Side-chain changes in an antibody against a HicA family toxin

A surface that mixes charged, polar and oily groups poses a chemical problem: a binder must cover the nonpolar parts while replacing the hydrogen bonds that the polar parts made with water. The site considered here, on a bacterial HicA family toxin from a type II toxin-antitoxin system, spread such a mixture over helices, strands and loops.

Target sequence: MKLPRSLSGADLVAALKRLGYQQTRQAGSHVRMTLSFPRQAHLTVPLARAIPTGTLAALIKDAATHLDTTVEDVLSKIR

Starting antibody Fv: VH: EVQLLESGPELVRLGASVKVSCKASGYTLDDYTIYWVKQSHGKSLEWIGYINTDDGVTSYNQKFKGKATLTVDKSSSTAFMHLNSLTSEDSAVYYCARPDEDESTKLYFGYWGQGTSVTVSS VL: DIVMTQAAPSVPVTPGESVSISCRSSKSEFDSLVIMYWYWFLQRPGQSPQLLIYRDEPGTSGVPDRFSGSGSGTAFTLRISKVEAEDVGVYYCMQVGGGLMTFGGGTKLDVK

The predicted pose of the binder on its target:
């Protein structure tokens, strides 16, 4: 998986909104992103200036599963 | 077996409101989003909106914002669509639908209600 | 907003022949920052819509092999080989992107 060099929490939230997620809650330095199509699911995104690589990789893998697509396809939409 | 059973036909007056129900059986309602679709007589299908049945989050086609309101009642396993300020343009068949999911986790729109006919009369 | 166009409102066909039904989107999946999903539905007279195709795969196990989907970008095709009398009805394409769903206008298959 080739990850972006750096991606802020805010940038990931904006990309997830384009992909159909809605921000439904903020708890401290984390936001809940809710998906309703193609399946019901959620992600918790840290509002860091640069999301740690391992956390970013896990969020992207989960998003690909939720969206019924490939990790590569999700990565292509984040930029 | 999964079923979506919609409420019966409605004959309503101009300017009134109507509430269409969609009762889910054979599965847990809050596991799947419910989608609402309009079909005017002899015309194409139009997406109205959907409701995430787990946390109540909605999304609407812009055309139907202010016209339609989607809700769920988990205790009765029923989704609802409320249409306000009815006009002749609202006369249509209204469907609820949910996705199907197979073992490979692919998502399909495999389950539809039988449709609710709404007729708006002057 | 995305506009889905099925240019032919009706297609006449003789049983045993093959037919293709076309659908075009005003927005390319390759130019979009969203994941795009494609569906084909059949609505037989007096019935609810029935899913036929999700992308290029059968929507359910009960869909006959004579139905297939293809396409990419802005252009998508439903092919029906060896049309049967029961295939009569209106065929709708649908695109979903970023949670927005848009149906085509429908194409009636007129089985002669």
């Amino acid at each position: 998986m080739k990850l972006p060099r750096s991606l802020s929490g805010a940038d990931l939230v904006a990309a997830l909104k384009r992909l159909g997620y809605q921000q439904t809650r903020q708890a401290g330095s984390h936001v809940r992103m809710t998906l309703s199509f193609p399946r019901q699911a959620h992600l918790t995104v840290p509002l860091a200036r640069a999301i740690p690589t391992g956390t970013l990789a896990a969020l992207i893998k989960d998003a690909a599963t939720h969206l019924d697509t490939t990790v590569e396809d999700v990565l292509s939409k984040i930029r | 077996e999964v079923q979506l059973l919609e409420s019966g036909p409605e004959l309503v007056r101009l300017g009134a409101s109507v509430k269409v129900s969609c009762k889910a059986s054979g599965y847990t309602l809050d596991d799947y989003t419910i989608y609402w679709v309009k079909q005017s007589h002899g015309k194409s299908l139009e997406w109205i909106g959907y409701i995430n049945t787990d946390d109540g989050v909605t999304s609407y086609n812009q055309k139907f914002k202010g016209k339609a309101t989607l809700t769920v009642d988990k205790s009765s396993s029923t989704a609802f669509m409320h249409l306000n300020s009815l006009t002749s343009e609202d006369s249509a068949v209204y469907y609820c639908a949910r996705p199907d999911e197979d073992e490979s986790t692919k998502l399909y729109f495999g389950y539809w209600g039988q449709g609710t006919s709404v007729t708006v009369s002057s | 907003d995305i506009v889905m166009t099925q240019a032919a409102p009706s297609v006449p066909v003789t049983p045993g022949e093959s037919v293709s039904i076309s659908c075009r989107s005003s927005k390319s999946e390759f130019d979009s920052l969203v994941i795009m999903y494609w569906y084909w539905f059949l609505q037989r007279p007096g019935q609810s819509p029935q899913l036929l195709i999700y992308r290029d795969e059968p929507g359910t196990s009960g869909v006959p092999d004579r139905f297939s989907g293809s396409g990419s970008g802005t252009a998508f095709t439903l092919r029906i080989s060896k049309v049967e009398a029961e295939d009569v009805g209106v065929y709708y394409c649908m695109q979903v992107g970023g949670g927005l769903m848009t149906f085509g206008g429908g194409t009636k298959l007129d089985v002669k």

Antibody residues are marked HC (heavy chain) or LC (light chain), unmarked residues belong to the target, and numbering is sequential along each chain. All structures and outcomes came from calculation, and none was measured in the laboratory. Each trial was compared with the baseline, the best design up to that point.

1. The first trial combined HC p.Thr53Arg, HC p.Lys106Glu, LC p.Leu33Arg and LC p.Gly98Met. HC Thr53 had hydrogen-bonded to Gln40 and LC Leu33 had rested on Arg18, while HC Lys106 grazed Asp68 and LC Gly98 grazed Arg18, Leu19 and Gly20. Predicted binding was greatly reduced. The complex could not be modelled reliably. Crowding by longer side chains or repulsion from Asp68 may have contributed, but no single change could be blamed.

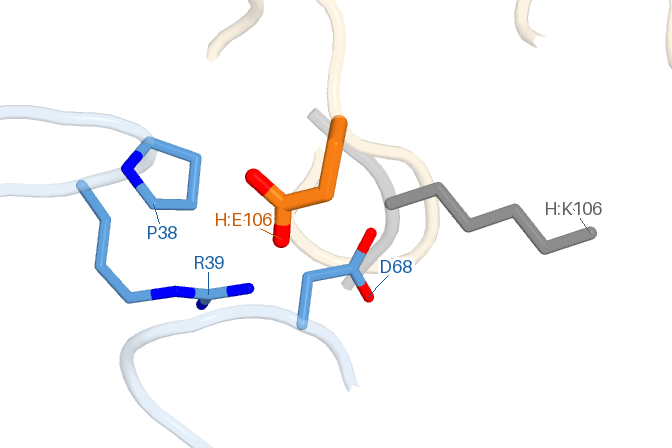
HC p.Lys106Glu is laid onto the earlier pose near Pro38, Arg39 and Asp68, with the old side chain gray, the new one orange and target residues blue. These views use one predicted model apiece and draw its polar contacts as dashes; only those that persist from model to model count as bonds in the text.

2. HC p.Asn52Lys replaced a CDR-H2 residue that had hydrogen-bonded to Ser36 and the Leu35 backbone while lying against Ser36 and Gln40. This change sharply reduced predicted binding. No dependable structure emerged, but a long, charged lysine probably could not reproduce the short amide's bonding geometry.

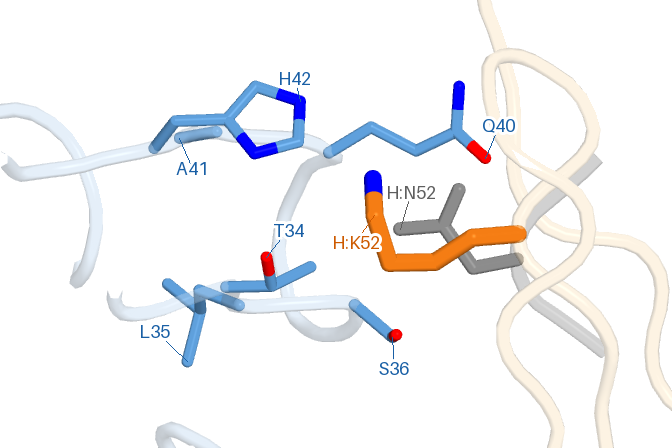
HC p.Asn52Lys is shown with Thr34, Leu35, Ser36, Gln40, Ala41 and His42.

3. HC p.Tyr32Gln and HC p.Asp54Asn were tried with LC p.Ser32Arg and LC p.Tyr54Lys. Both HC residues had brushed Gln40, the LC Ser32 backbone had hydrogen-bonded to Lys77, and framework residue LC Tyr54 had bonded to Asp68. Predicted binding was again greatly reduced, and the antibody could not be placed with confidence. An arginine near Lys77 and removal of the tyrosine hydroxyl were both plausible causes.

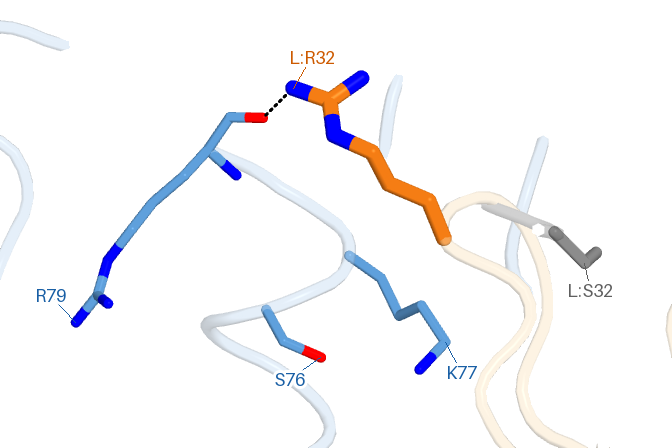
LC p.Ser32Arg is shown with Ser76, Lys77 and Arg79.

4. In CDR-H3, HC p.Glu101Leu replaced a glutamate that had formed a salt bridge with Arg39. Predicted binding was improved, and the change entered the baseline. Leucine only skimmed Arg39; elsewhere, HC Asp54 gained a hydrogen bond to His42 and HC Thr33 lost one to Gln40. Charged groups must shed water to pair at an interface, and this salt bridge may not have repaid that cost.

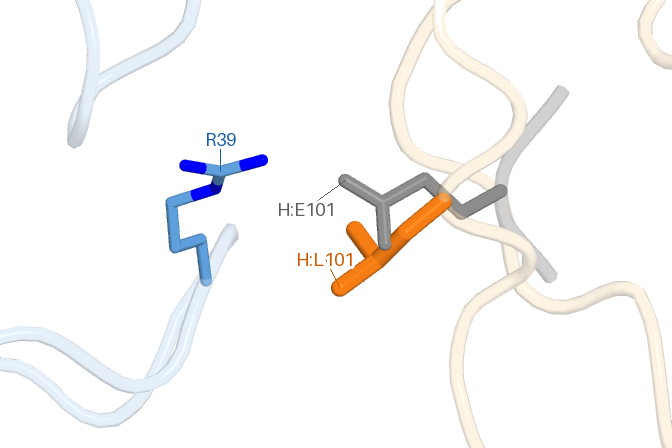
HC p.Glu101Leu is shown beside Arg39.

5. HC p.Thr53His, HC p.Asp55Ser and HC p.Val57Tyr, all in CDR-H2, accompanied LC p.Ser32Glu. In the baseline, HC Thr53 hydrogen-bonded to Gln40, HC Asp55 paired with Arg32, HC Val57 lay on Thr24 and Thr34, and LC Ser32 lightly touched Lys77. The combination reduced predicted binding. The histidine and glutamate found no steady partner, the serine grazed Thr24, and the tyrosine lay against Gln22. LC Ile35 gained contact with Thr69, but HC Asp30, HC Thr33 and HC Asn52 lost hydrogen bonds to Gln40, Ser36 and Leu35, respectively, suggesting that the surrounding polar network had been displaced.

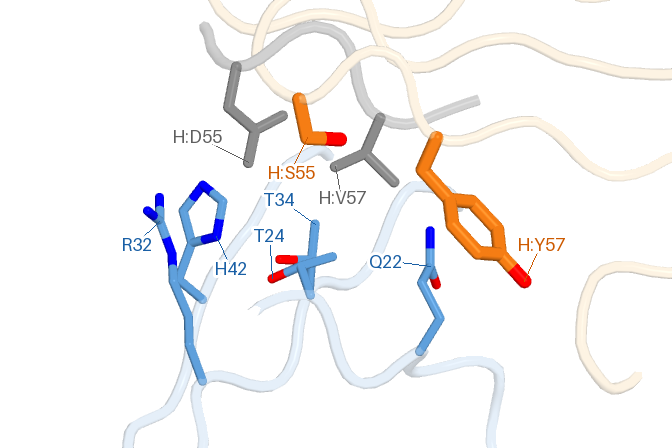
HC p.Val57Tyr and HC p.Asp55Ser are shown with Gln22, Thr24, Arg32, Thr34 and His42.

6. This trial joined HC p.Asp55Tyr, HC p.Lys106Asp, LC p.Ile35Asn and LC p.Tyr37Arg. HC Asp55 had paired with Arg32, whereas HC Lys106 had no steady contact. In CDR-L1, LC Ile35 had nestled among Leu19, Leu67, Asp73 and Lys77, and LC Tyr37 had covered Phe37, Pro38 and Leu67 while hydrogen-bonding to the Leu67 backbone. Predicted binding was severely reduced, with no trustworthy pose. Placing polar groups on a largely hydrophobic patch was one likely cause, and removing the salt bridge another.

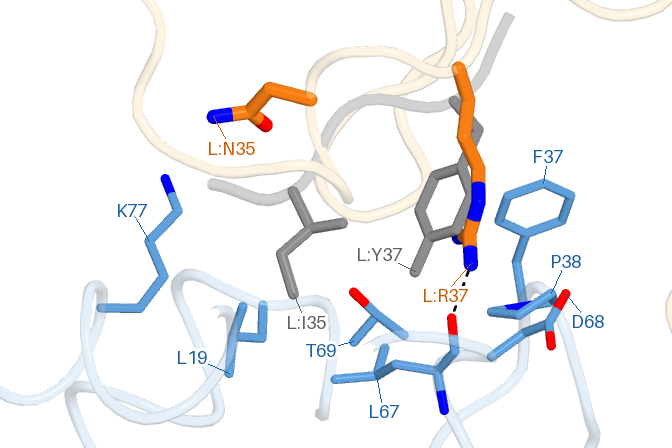
LC p.Tyr37Arg and LC p.Ile35Asn are shown with Leu19, Phe37, Pro38, Leu67, Asp68, Thr69 and Lys77.

7. HC p.Tyr50Glu exchanged a CDR-H2 ring that had leaned on Ser36 for a carboxylate. A large reduction in predicted binding followed. Glutamate scarcely reached Ser36, and HC Asn52 also lost its packing there, although HC Thr33 regained its bond to Gln40 and LC Ile35 reached Thr69. The ring probably gave Ser36 a broad support that a flexible, charged side chain could not supply.

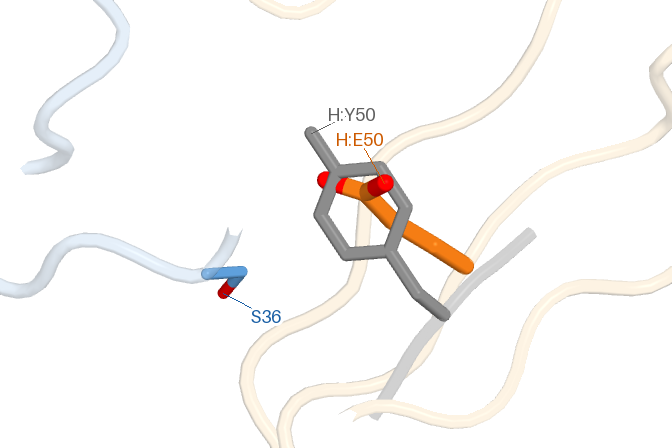
HC p.Tyr50Glu is shown beside Ser36.

8. HC p.Tyr35Val shortened a CDR-H1 residue that had hydrogen-bonded to the Ser36 backbone and pressed against Phe37. Predicted binding was improved, and this variant became the baseline. Valine made no steady target contact, but HC Pro99 now met Phe37 and LC Ile35 met Thr69. Removing the bulky ring may have let Phe37 settle more favorably into the antibody.

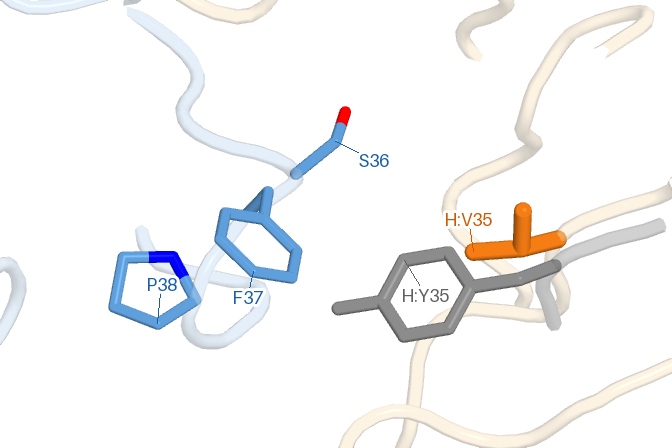
HC p.Tyr35Val is shown with Ser36, Phe37 and Pro38.

9. HC p.Thr58Leu altered a CDR-H2 residue whose backbone had hydrogen-bonded to Gln22. Predicted binding was essentially unchanged, so threonine stayed. The bond persisted, and HC Asp55 gained contact with Thr34. Because the interaction ran through the main chain, it presumably did not need threonine itself.

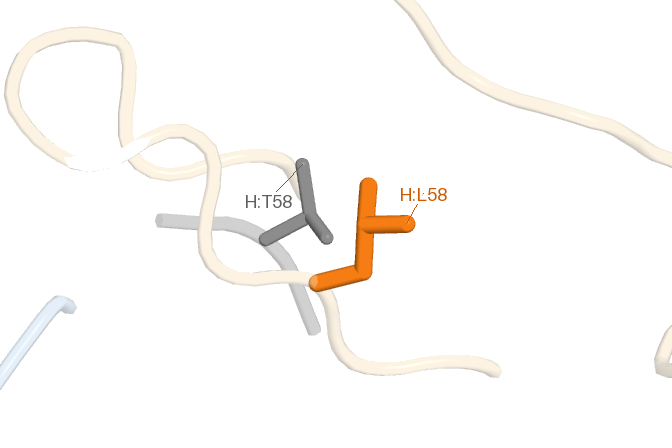
HC p.Thr58Leu is shown with no target residue near enough to draw.

10. HC p.Thr58Trp replaced the same threonine, with its backbone bond to Gln22. Predicted binding was reduced. The bond again survived, so the contacts did not explain the result. The position may have tolerated the moderate bulk of leucine but not a large, rigid indole.

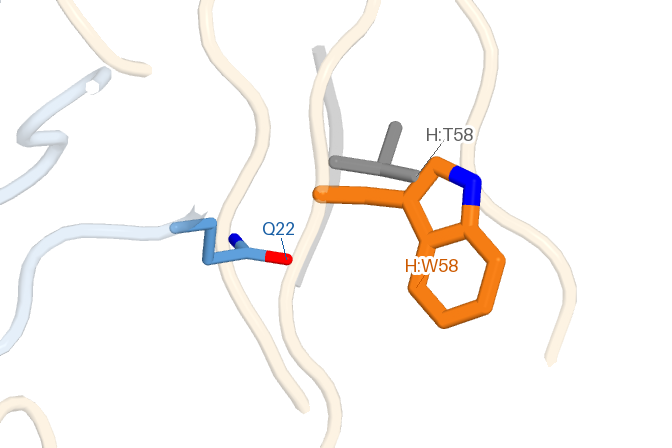
HC p.Thr58Trp is shown beside Gln22.

11. HC p.Leu101Val, HC p.Glu103Ser and HC p.Tyr108Pro in CDR-H3 were combined with LC p.Val96Ser. HC Leu101 had brushed Pro38, Arg39 and Asp68, HC Glu103 had no steady partner, HC Tyr108 had grazed Asp68, and LC Val96 had rested on Phe37. Together the changes improved predicted binding, and all were carried forward. HC Val101 fitted against Pro38 and Asp68 and shared a backbone-to-backbone hydrogen bond with Pro38, while the other new residues touched the target lightly at most. HC Asp100 gained a bond to the Gln40 backbone and HC Lys106 a salt bridge to Asp68, although LC Ile35 and LC Tyr37 lost some packing. CDR-H3 apparently sat closer to the target, but no single change could be credited.

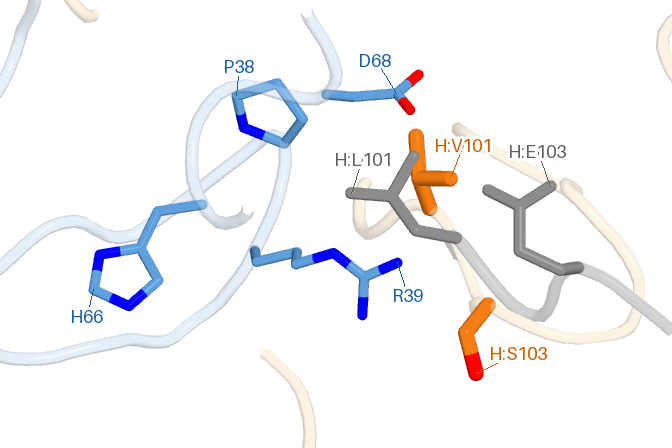
HC p.Leu101Val and HC p.Glu103Ser are shown with Pro38, Arg39, His66 and Asp68.

12. HC p.Val101Leu restored leucine where valine had contacted Pro38 and Asp68. This left predicted binding about the same, and valine was retained. Leucine kept those contacts, including the backbone bond, and added Arg39, while HC Lys106 lost its salt bridge and approached the like-charged Arg39. Either aliphatic residue seemed to serve, so the preceding gain probably depended on the accompanying changes.

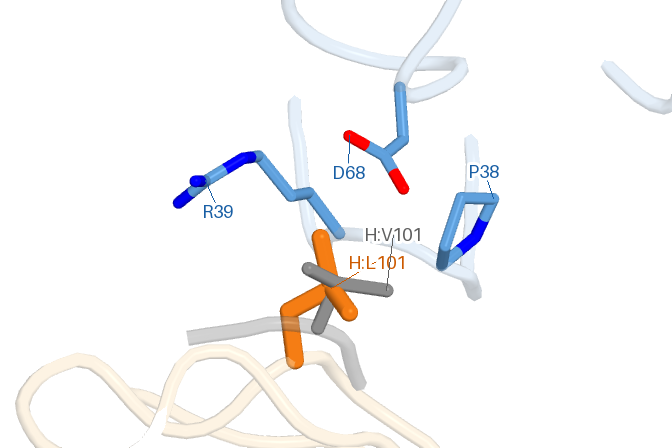
HC p.Val101Leu is shown with Pro38, Arg39 and Asp68.

13. HC p.Asn52Ile put a hydrocarbon of similar size in place of the amide bonded to Leu35 and Ser36. Predicted binding was greatly reduced. Isoleucine lay against Thr34, Ser36 and Gln40 but made neither hydrogen bond. HC Asp54 traded its packing on Gln40 for a salt bridge with Arg32, HC Val57 lost Thr34, and HC Thr58 lost Gln22. Taken with the lysine result, this suggested a need for a compact hydrogen-bonding group.

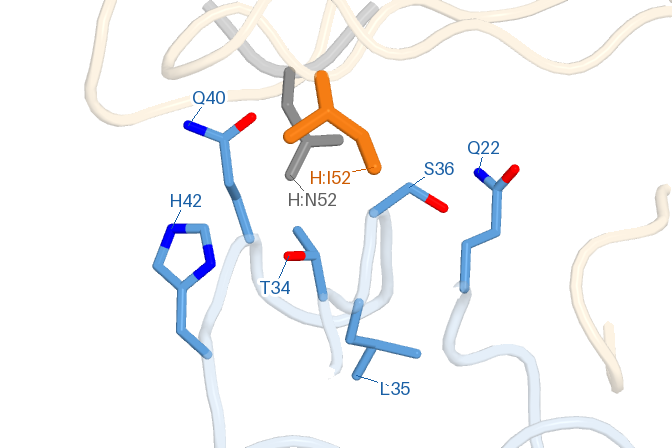
HC p.Asn52Ile is shown with Gln22, Thr34, Leu35, Ser36, Gln40 and His42.

14. HC p.Ser103Pro replaced a serine in glancing contact with Arg39. No appreciable difference in predicted binding resulted, and serine remained. Proline had no steady contact, HC Val101 lost its packing against Pro38, and the bridge from HC Lys106 to Asp68 disappeared again, which suggested that this bridge contributed little.

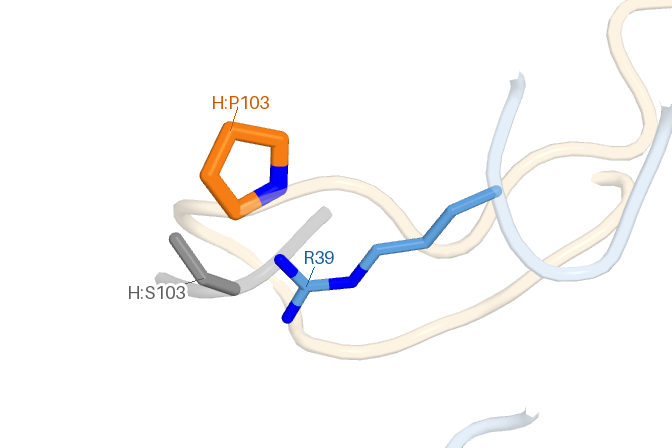
HC p.Ser103Pro is shown beside Arg39.

15. In CDR-H1, HC p.Thr33Glu replaced a threonine that had sat against Ser36 and hydrogen-bonded to its backbone and to Gln40. Predicted binding was strongly reduced, and no reliable pose was obtained. Glutamate was probably too long for this position and, being charged, could not donate a hydrogen bond as the hydroxyl could.

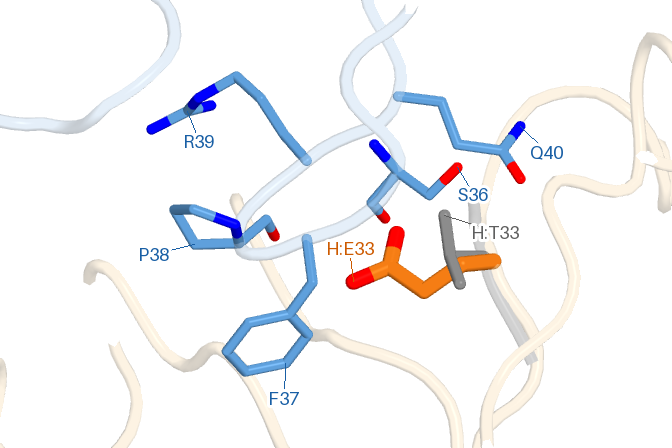
HC p.Thr33Glu is shown with Ser36, Phe37, Pro38, Arg39 and Gln40.

16. LC p.Ile35Asn was tried alone, at a residue that had fitted against Leu19, Asp73 and Lys77. The change greatly reduced predicted binding. Asparagine hydrogen-bonded to Asp73 and Lys77 but lost the packing. HC Thr33, HC Val35 and HC Pro108 gained contact with Phe37, while HC Thr33 and HC Asp100 lost bonds to Gln40 and HC Val57 lost Thr34. The new polar bonds apparently could not replace nonpolar contact with the helices, which may also have contributed to the outcome of trial 6.

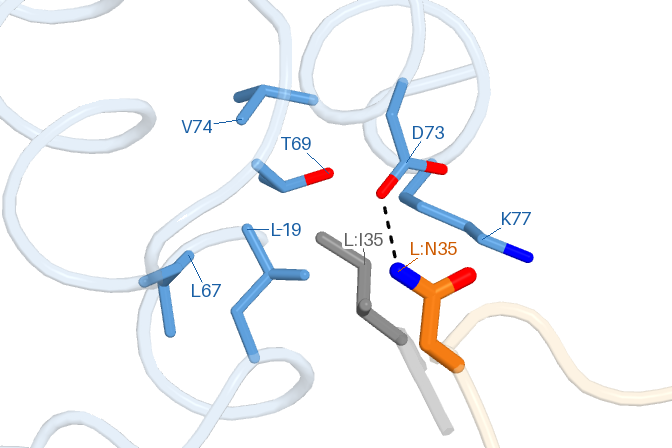
LC p.Ile35Asn is shown with Leu19, Leu67, Thr69, Asp73, Val74 and Lys77.

The best design was that of trial 11, which differed from the start by HC p.Tyr35Val, HC p.Glu101Val, HC p.Glu103Ser, HC p.Tyr108Pro and LC p.Val96Ser. Its predicted binding was greatly improved over the start, and its interface was modelled with confidence.

Final design: VH: EVQLLESGPELVRLGASVKVSCKASGYTLDDYTIVWVKQSHGKSLEWIGYINTDDGVTSYNQKFKGKATLTVDKSSSTAFMHLNSLTSEDSAVYYCARPDVDSSTKLPFGYWGQGTSVTVSS VL: DIVMTQAAPSVPVTPGESVSISCRSSKSEFDSLVIMYWYWFLQRPGQSPQLLIYRDEPGTSGVPDRFSGSGSGTAFTLRISKVEAEDVGVYYCMQSGGGLMTFGGGTKLDVK

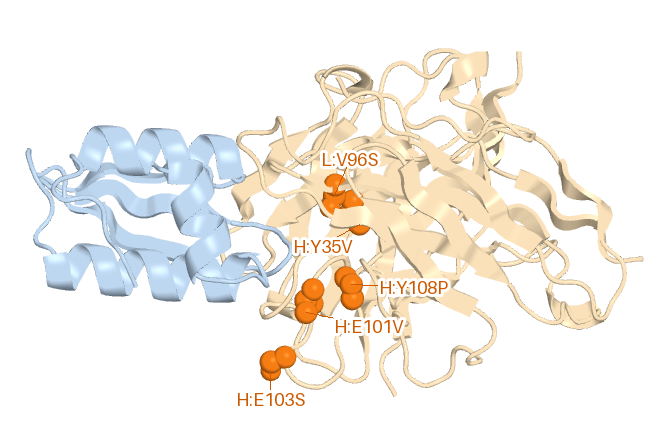
The whole final complex is shown with the target pale blue, the binder pale orange and side chains that differ from the start as orange spheres.

The predictions favored a binder that gripped the target from Leu35 to Gln40, using short hydrogen-bonding side chains at HC Thr33 and HC Asn52 and an aromatic ring at HC Tyr50. They also favored hydrophobic LC Ile35 against the helices, valine over tyrosine at HC position 35 near Phe37, and an aliphatic residue at HC position 101 beside Pro38. HC Thr53, HC Asp55, HC Val57, LC Tyr37 and LC Tyr54 appeared worth keeping, although they were changed only in groups. The changes to avoid were charged replacements around Ser36, loss of the HC Asn52 amide, a polar substitute for LC Ile35 and a very bulky residue at HC position 58. Overall, close fit and well-placed neutral hydrogen bonds appeared to matter more for predicted binding than salt bridges to Arg39 or Asp68.